# Fitting an antibody Fv to an IPT/TIG domain

A site built largely from β-strands offers a binder shallow relief and mixed chemistry. Here, leucine and tyrosine side chains lie among threonines, an arginine adds positive charge, and a neighbouring loop presents histidine and proline. A binder has to cover the nonpolar patches while compensating the polar groups for the water they lose.

The target is an IPT/TIG domain-containing protein from Pseudomonadota: MALSLIMLLGLVSPASAQSEIAAPVVNSVTPTSGPTAGGALVYISGSGFSHAQPTGAVKIGATNATYTIRSDTQITATAPANAAGTYDITVTTPGGTSVTSAADQYTYVAPPMVSSFSPSAGPTTAGRR

The starting antibody Fv has these heavy (HC) and light (LC) variable domains: VH: EVQLVESGGGLIQPGGSLRLSCAASGLTLSSSRMSWVRQAPGKGLEWVSVISTYGNTYYADSVKGRFTISRDNSKNTLYLQMNSLRAEDTAVYYCARNDDGLDSWGQGTLVTVSS VL: DIQMTQSPSSLSASVGDRVTITCQASQDIFFFLNWYQQKPGKAPKLLIYDASKLHTGVPSRFSGSGSGTDFTFTISSLQPEDIATYYCQQDIIDPLTFGQGTRLEIK

All structures and effects on binding described here come from computation, not experiment. Residues are numbered sequentially along each chain, not by an antibody convention, and those without an HC or LC label belong to the target. Each trial is compared with the parent, the best design up to that point.

## 1. HC N56R

HC Asn56, in CDR-H2, hydrogen-bonds to the backbone of Ala52 and rests against Pro54 in the target loop. N56R renders the binder less potent in the prediction, and the parent stays.

The variant has no reliable modelled pose. A short amide probably suits this close approach to the backbone better than a long, charged arginine does.

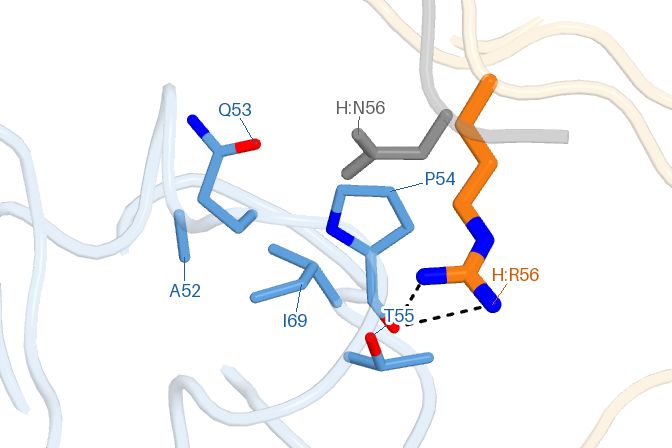
HC N56R is shown near Ala52, Gln53 and Pro54, with the old side chain gray, the new one orange and target residues blue. Throughout, dashed lines are the polar contacts of just the one model drawn; the text follows the consensus of the predictions, so the two can differ.

## 2. HC Y58A and LC I93L

HC Tyr58, in CDR-H2, only grazes Pro54, Tyr67, Thr68 and Ile69, while LC Ile93, in CDR-L3, packs against Leu41 and Thr76. It would seem that Y58A with I93L leaves predicted affinity lower, so neither is kept.

The complex cannot be modelled with confidence. Removing the ring may leave a gap, and shifting the isoleucine's branch may spoil its fit, but the two effects cannot be separated.

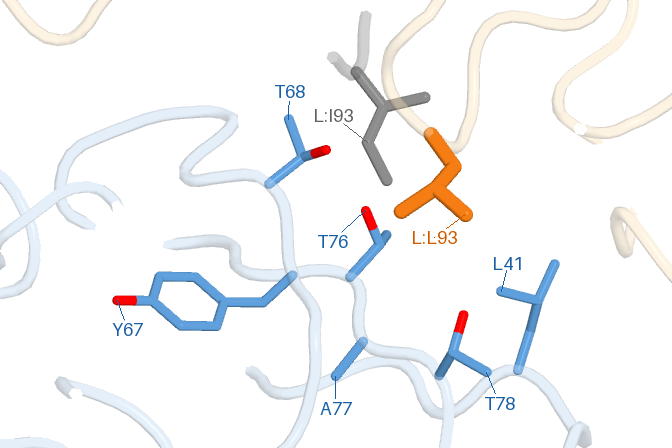
LC I93L is shown with Leu41, Thr76 and Ala77.

## 3. LC F32L

LC Phe32, in CDR-L1, lies against Tyr43 and Arg70. As a variant of the parent, F32L is a weaker predicted binder and is dropped.

No dependable pose emerges. Leucine is still hydrophobic, but it lacks the flat aromatic face that probably suits a neighbouring tyrosine ring and guanidinium group.

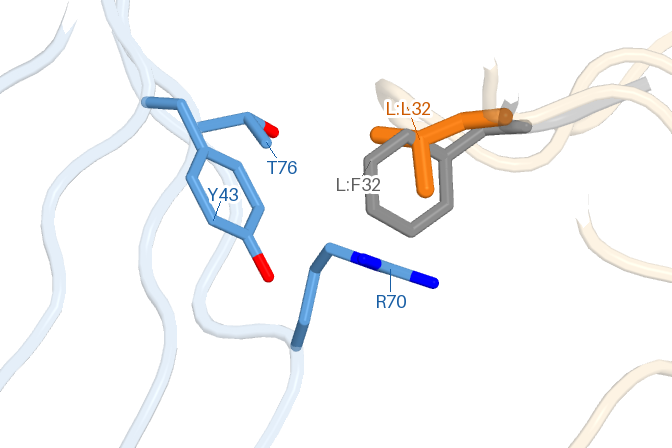
LC F32L is shown with Tyr43, Arg70 and Thr76.

## 4. HC Y54W and LC Q27L

HC Tyr54, in CDR-H2, covers Ser50 and His51, and LC Gln27, in CDR-L1, only brushes Gly39 and Leu41. The variant carrying Y54W and Q27L is computed to be affinity-enhancing and becomes the parent.

HC Trp54 keeps the same loop partners, and LC Leu27 now packs against Leu41. The larger ring may cover the loop more fully, and leucine is a natural partner for an exposed leucine. Either replacement, or both, could account for the gain.

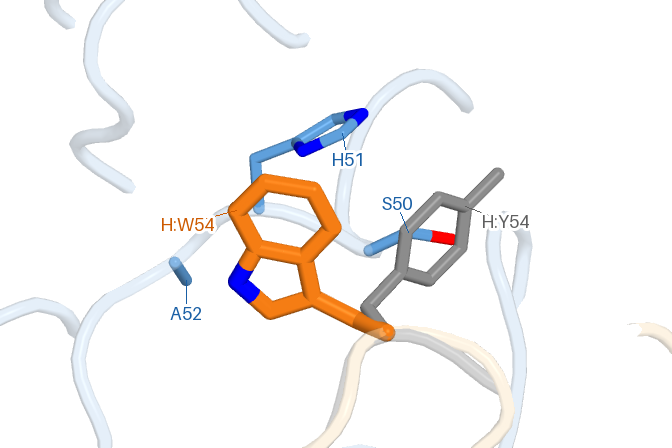
HC Y54W is shown beside Ser50, His51 and Ala52, with the old binder laid onto the new pose.

## 5. LC D50N and LC D91L

LC Asp50, in CDR-L2, has no persistent target contact, whereas LC Asp91, in CDR-L3, hydrogen-bonds through its backbone to Arg70. After D50N and D91L, predicted affinity is much lower, and both are discarded.

The binder's placement becomes uncertain. The pair removes two negative charges from a binder facing an arginine, which may be costly. Position 91 is the likelier cause because it touches Arg70, though this trial does not isolate it.

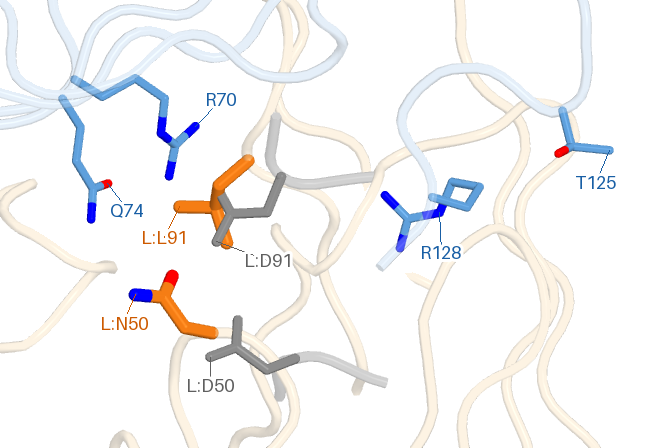
LC D91L and D50N are shown with Arg70, Gln74, Thr125 and Arg128.

## 6. HC S52M

HC Ser52, in CDR-H2, makes no lasting contact with the target. S52M renders the binder neither appreciably more nor less potent in the model, and the serine stays.

HC Met52 reaches Arg70, and the surroundings rearrange. LC Asp91 and LC Asp94 form salt bridges with Arg70, but the positive HC Arg33 also comes close to it, and LC Phe32 loses its packing there. These gains and losses may simply cancel.

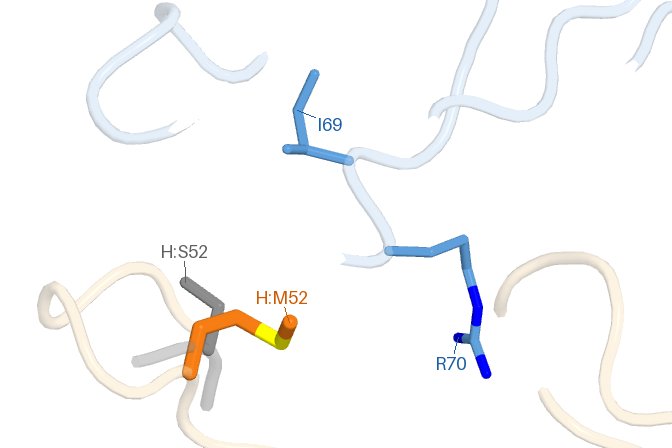
HC S52M is shown with Ile69 and Arg70.

## 7. HC D100Q

HC Asp100, in CDR-H3, has no regular partner on the target. It would seem that D100Q leaves predicted affinity about where it was, so the parent is unchanged.

The glutamine finds no partner either. Arg70 again gains a salt bridge with LC Asp91, comes near HC Arg33 and loses contact with LC Phe32. Its recurrence suggests that Arg70 can settle in more than one similarly favourable arrangement.

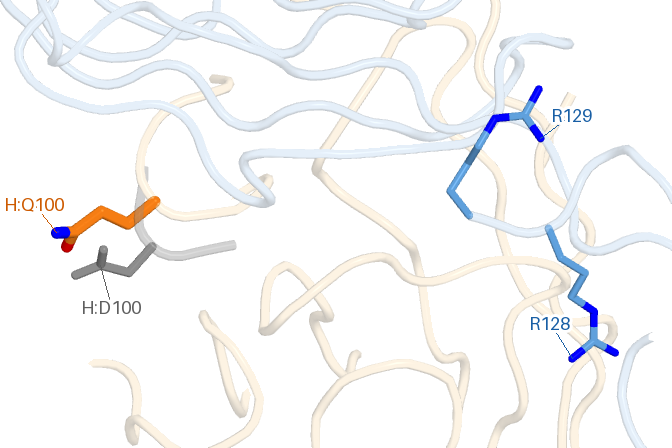
HC D100Q is shown with Arg128 and Arg129.

## 8. LC F32M

In the parent, LC Phe32 still packs against Tyr43 and Arg70. As a variant of that parent, F32M is predicted to be a much weaker binder and is set aside.

As with leucine, no trustworthy pose results. Both nonaromatic replacements lose ground, which points to a need for the ring's shape as well as hydrophobicity. Methionine's flexibility may add to the cost.

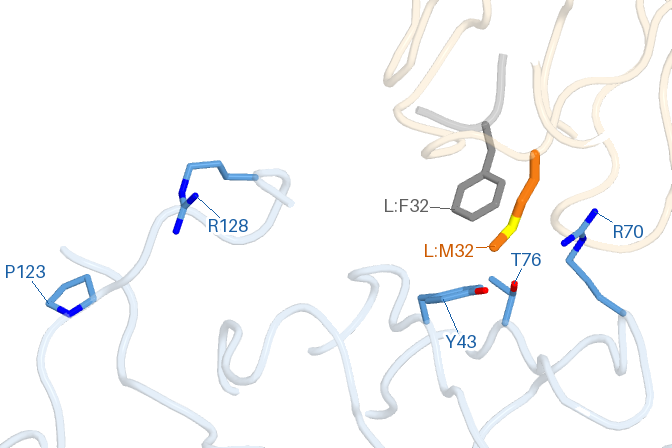
LC F32M is shown with Tyr43, Arg70 and Thr76.

## 9. HC N98L

HC Asn98, in CDR-H3, is not in steady contact with the target. Variant N98L is predicted to be affinity-enhancing and is carried forward.

The leucine makes no steady contact either. However, HC Arg33 in CDR-H1 now packs against Arg70 and hydrogen-bonds to its backbone, despite the proximity of their like charges. The benefit is probably indirect, with the leucine perhaps changing how the neighbouring binder side chains settle.

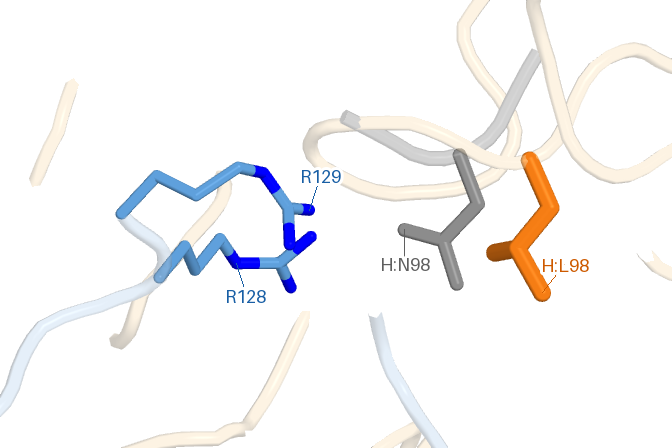
HC N98L is shown with Arg128 and Arg129.

## 10. LC I92V

LC Ile92, in CDR-L3, packs against Leu41 and Thr76, and its backbone hydrogen-bonds to Thr76. After I92V, computed affinity is higher, and the valine joins the parent.

LC Val92 keeps all of these interactions, so the contacts do not explain the gain. One possibility is that a smaller β-branched side chain sits more comfortably against the strands.

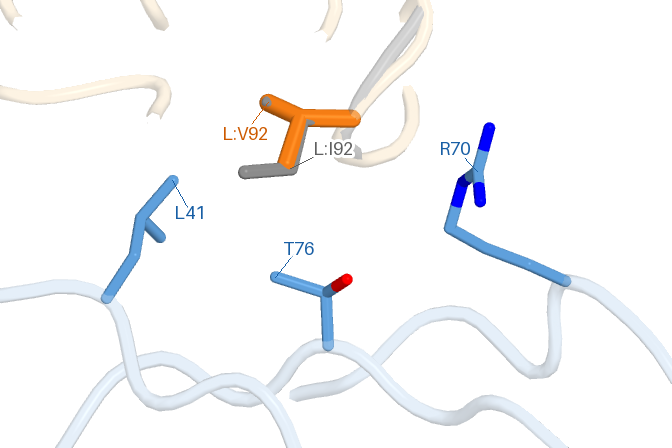
LC I92V is shown with Leu41, Arg70 and Thr76.

## 11. LC V92D

LC Val92 now provides the packing against Leu41 and Thr76 and the backbone bond to Thr76. V92D renders the binder far less potent by prediction, and valine is retained.

The model yields no settled pose. Aspartate is close to valine in size, but pressing a carboxylate against Leu41 would probably cost it hydration with little in return. Both isoleucine and valine avoid that penalty.

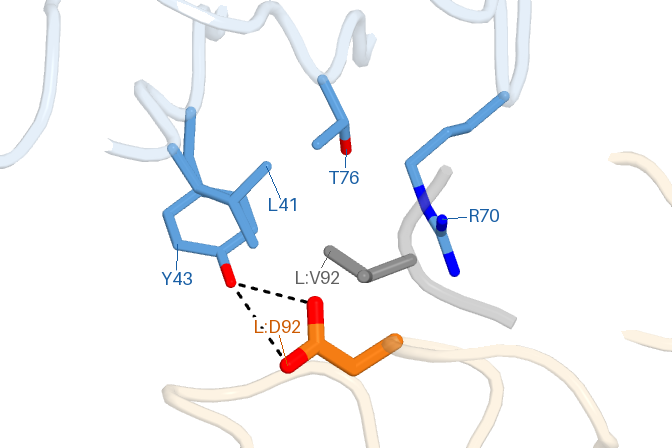
LC V92D is shown with Leu41, Tyr43, Arg70 and Thr76.

## 12. HC R33G

HC Arg33 packs against Arg70, bringing two positive charges close together. It would seem that R33G leaves predicted affinity lower, and the arginine stays.

HC Gly33 has no stable target contact. Any relief from repulsion appears to be outweighed by lost packing. Arginines can lie against each other when nearby carboxylates offset their charge, a role LC Asp91 may play here.

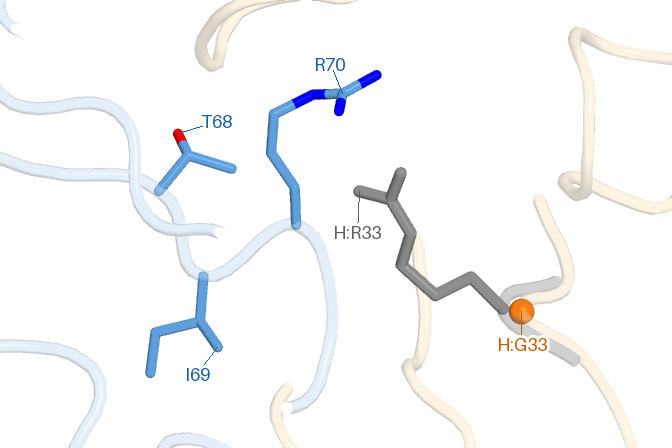
HC R33G is shown with Thr68, Ile69 and Arg70.

## 13. LC D91Q

In the current parent, LC Asp91 holds Arg70 by both a backbone hydrogen bond and a salt bridge. As a variant of this parent, D91Q is a far weaker binder in the calculation and is not adopted.

LC Gln91 preserves the backbone bond but cannot form the salt bridge. HC Arg33 also loses its close charge approach to Arg70, and HC Trp54 loses the packing it has by now acquired against Ile69. The carboxylate probably helps organize this region, which fits the large loss in trial 5, where leucine occupies the position.

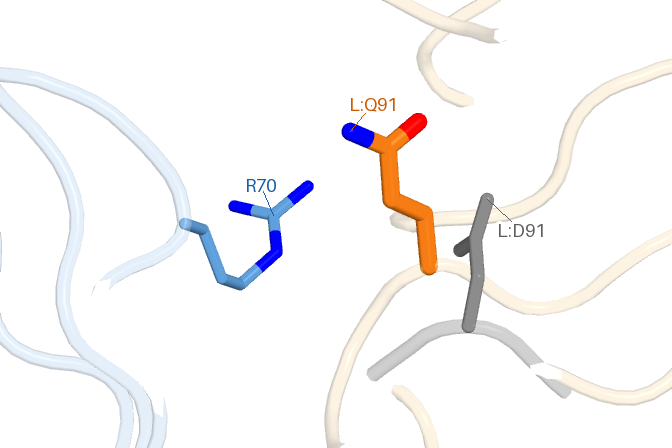
LC D91Q is shown with Arg70.

## 14. HC R33N

HC Arg33 remains against the like-charged Arg70 in the parent. Variant R33N is computed to be strongly affinity-lowering and is not kept.

HC Asn33 scarcely reaches Arg70, and a new hydrogen bond from HC Trp54 to the Ser50 backbone does not make up the loss. Together with glycine, this suggests that the position needs arginine's reach. The contacts do not show why asparagine fares worse than glycine.

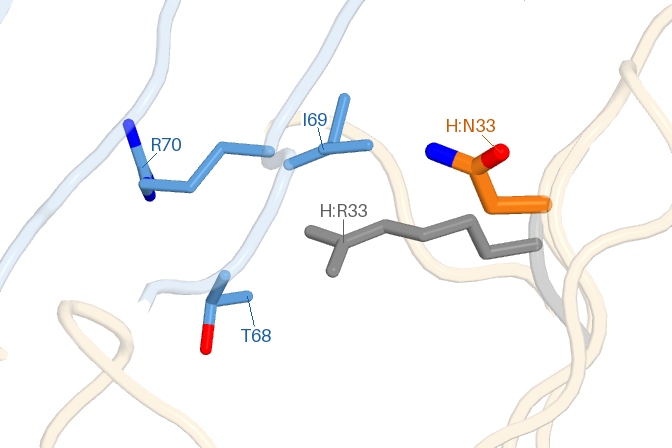
HC R33N is shown with Thr68, Ile69 and Arg70.

## The resulting design

The best design is the one from trial 10, combining HC Y54W and N98L with LC Q27L and I92V. It is predicted to bind far better than the starting Fv, and its interface is modelled with confidence.

Its sequences are: VH: EVQLVESGGGLIQPGGSLRLSCAASGLTLSSSRMSWVRQAPGKGLEWVSVISTWGNTYYADSVKGRFTISRDNSKNTLYLQMNSLRAEDTAVYYCARLDDGLDSWGQGTLVTVSS VL: DIQMTQSPSSLSASVGDRVTITCQASLDIFFFLNWYQQKPGKAPKLLIYDASKLHTGVPSRFSGSGSGTDFTFTISSLQPEDIATYYCQQDVIDPLTFGQGTRLEIK

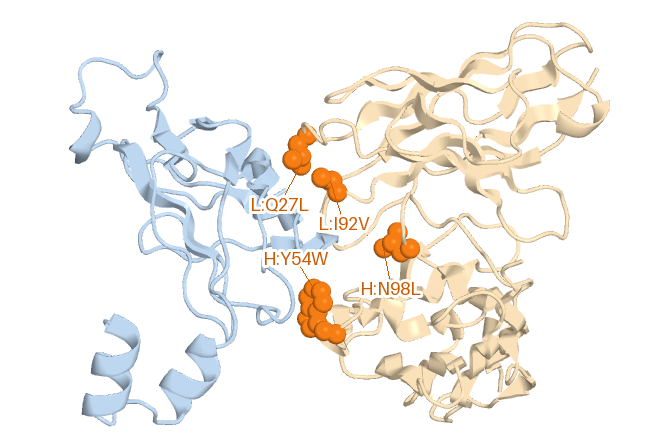
The whole final complex is shown with the target pale blue, the binder pale orange and the side chains that differ from the start as orange spheres.

## What this target wants

Around Arg70, the predictions favor a carboxylate at LC 91, an aromatic ring at LC 32 that also meets Tyr43, and arginine at HC 33 despite its charge. Leucine is preferred to asparagine at HC 98, apparently for an indirect reason.

Over Leu41 and Thr76, they favor nonpolar side chains, with valine ahead of isoleucine at LC 92. LC Leu27 and LC Ile93 also cover this patch, though neither is tested alone. The untested LC Phe30 lies against Pro31, Leu41 and Tyr43, and backbone bonds from LC Val92 to Thr76 and LC Asp94 to Thr68 fasten CDR-L3 to the strands.

At the target loop, they favor a short amide at HC 56 for the Ala52 backbone. The best design also sets HC Trp54 against Ser50 and His51 and HC Tyr58 against Pro54, although their individual contributions are unresolved.

The replacements to avoid, by these predictions, are those that neutralize LC 91, put a carboxylate at LC 92, remove the ring at LC 32, shorten HC 33 or place arginine at HC 56. Changes at HC 52 and HC 100 bring no clear computed benefit, even when they add contacts.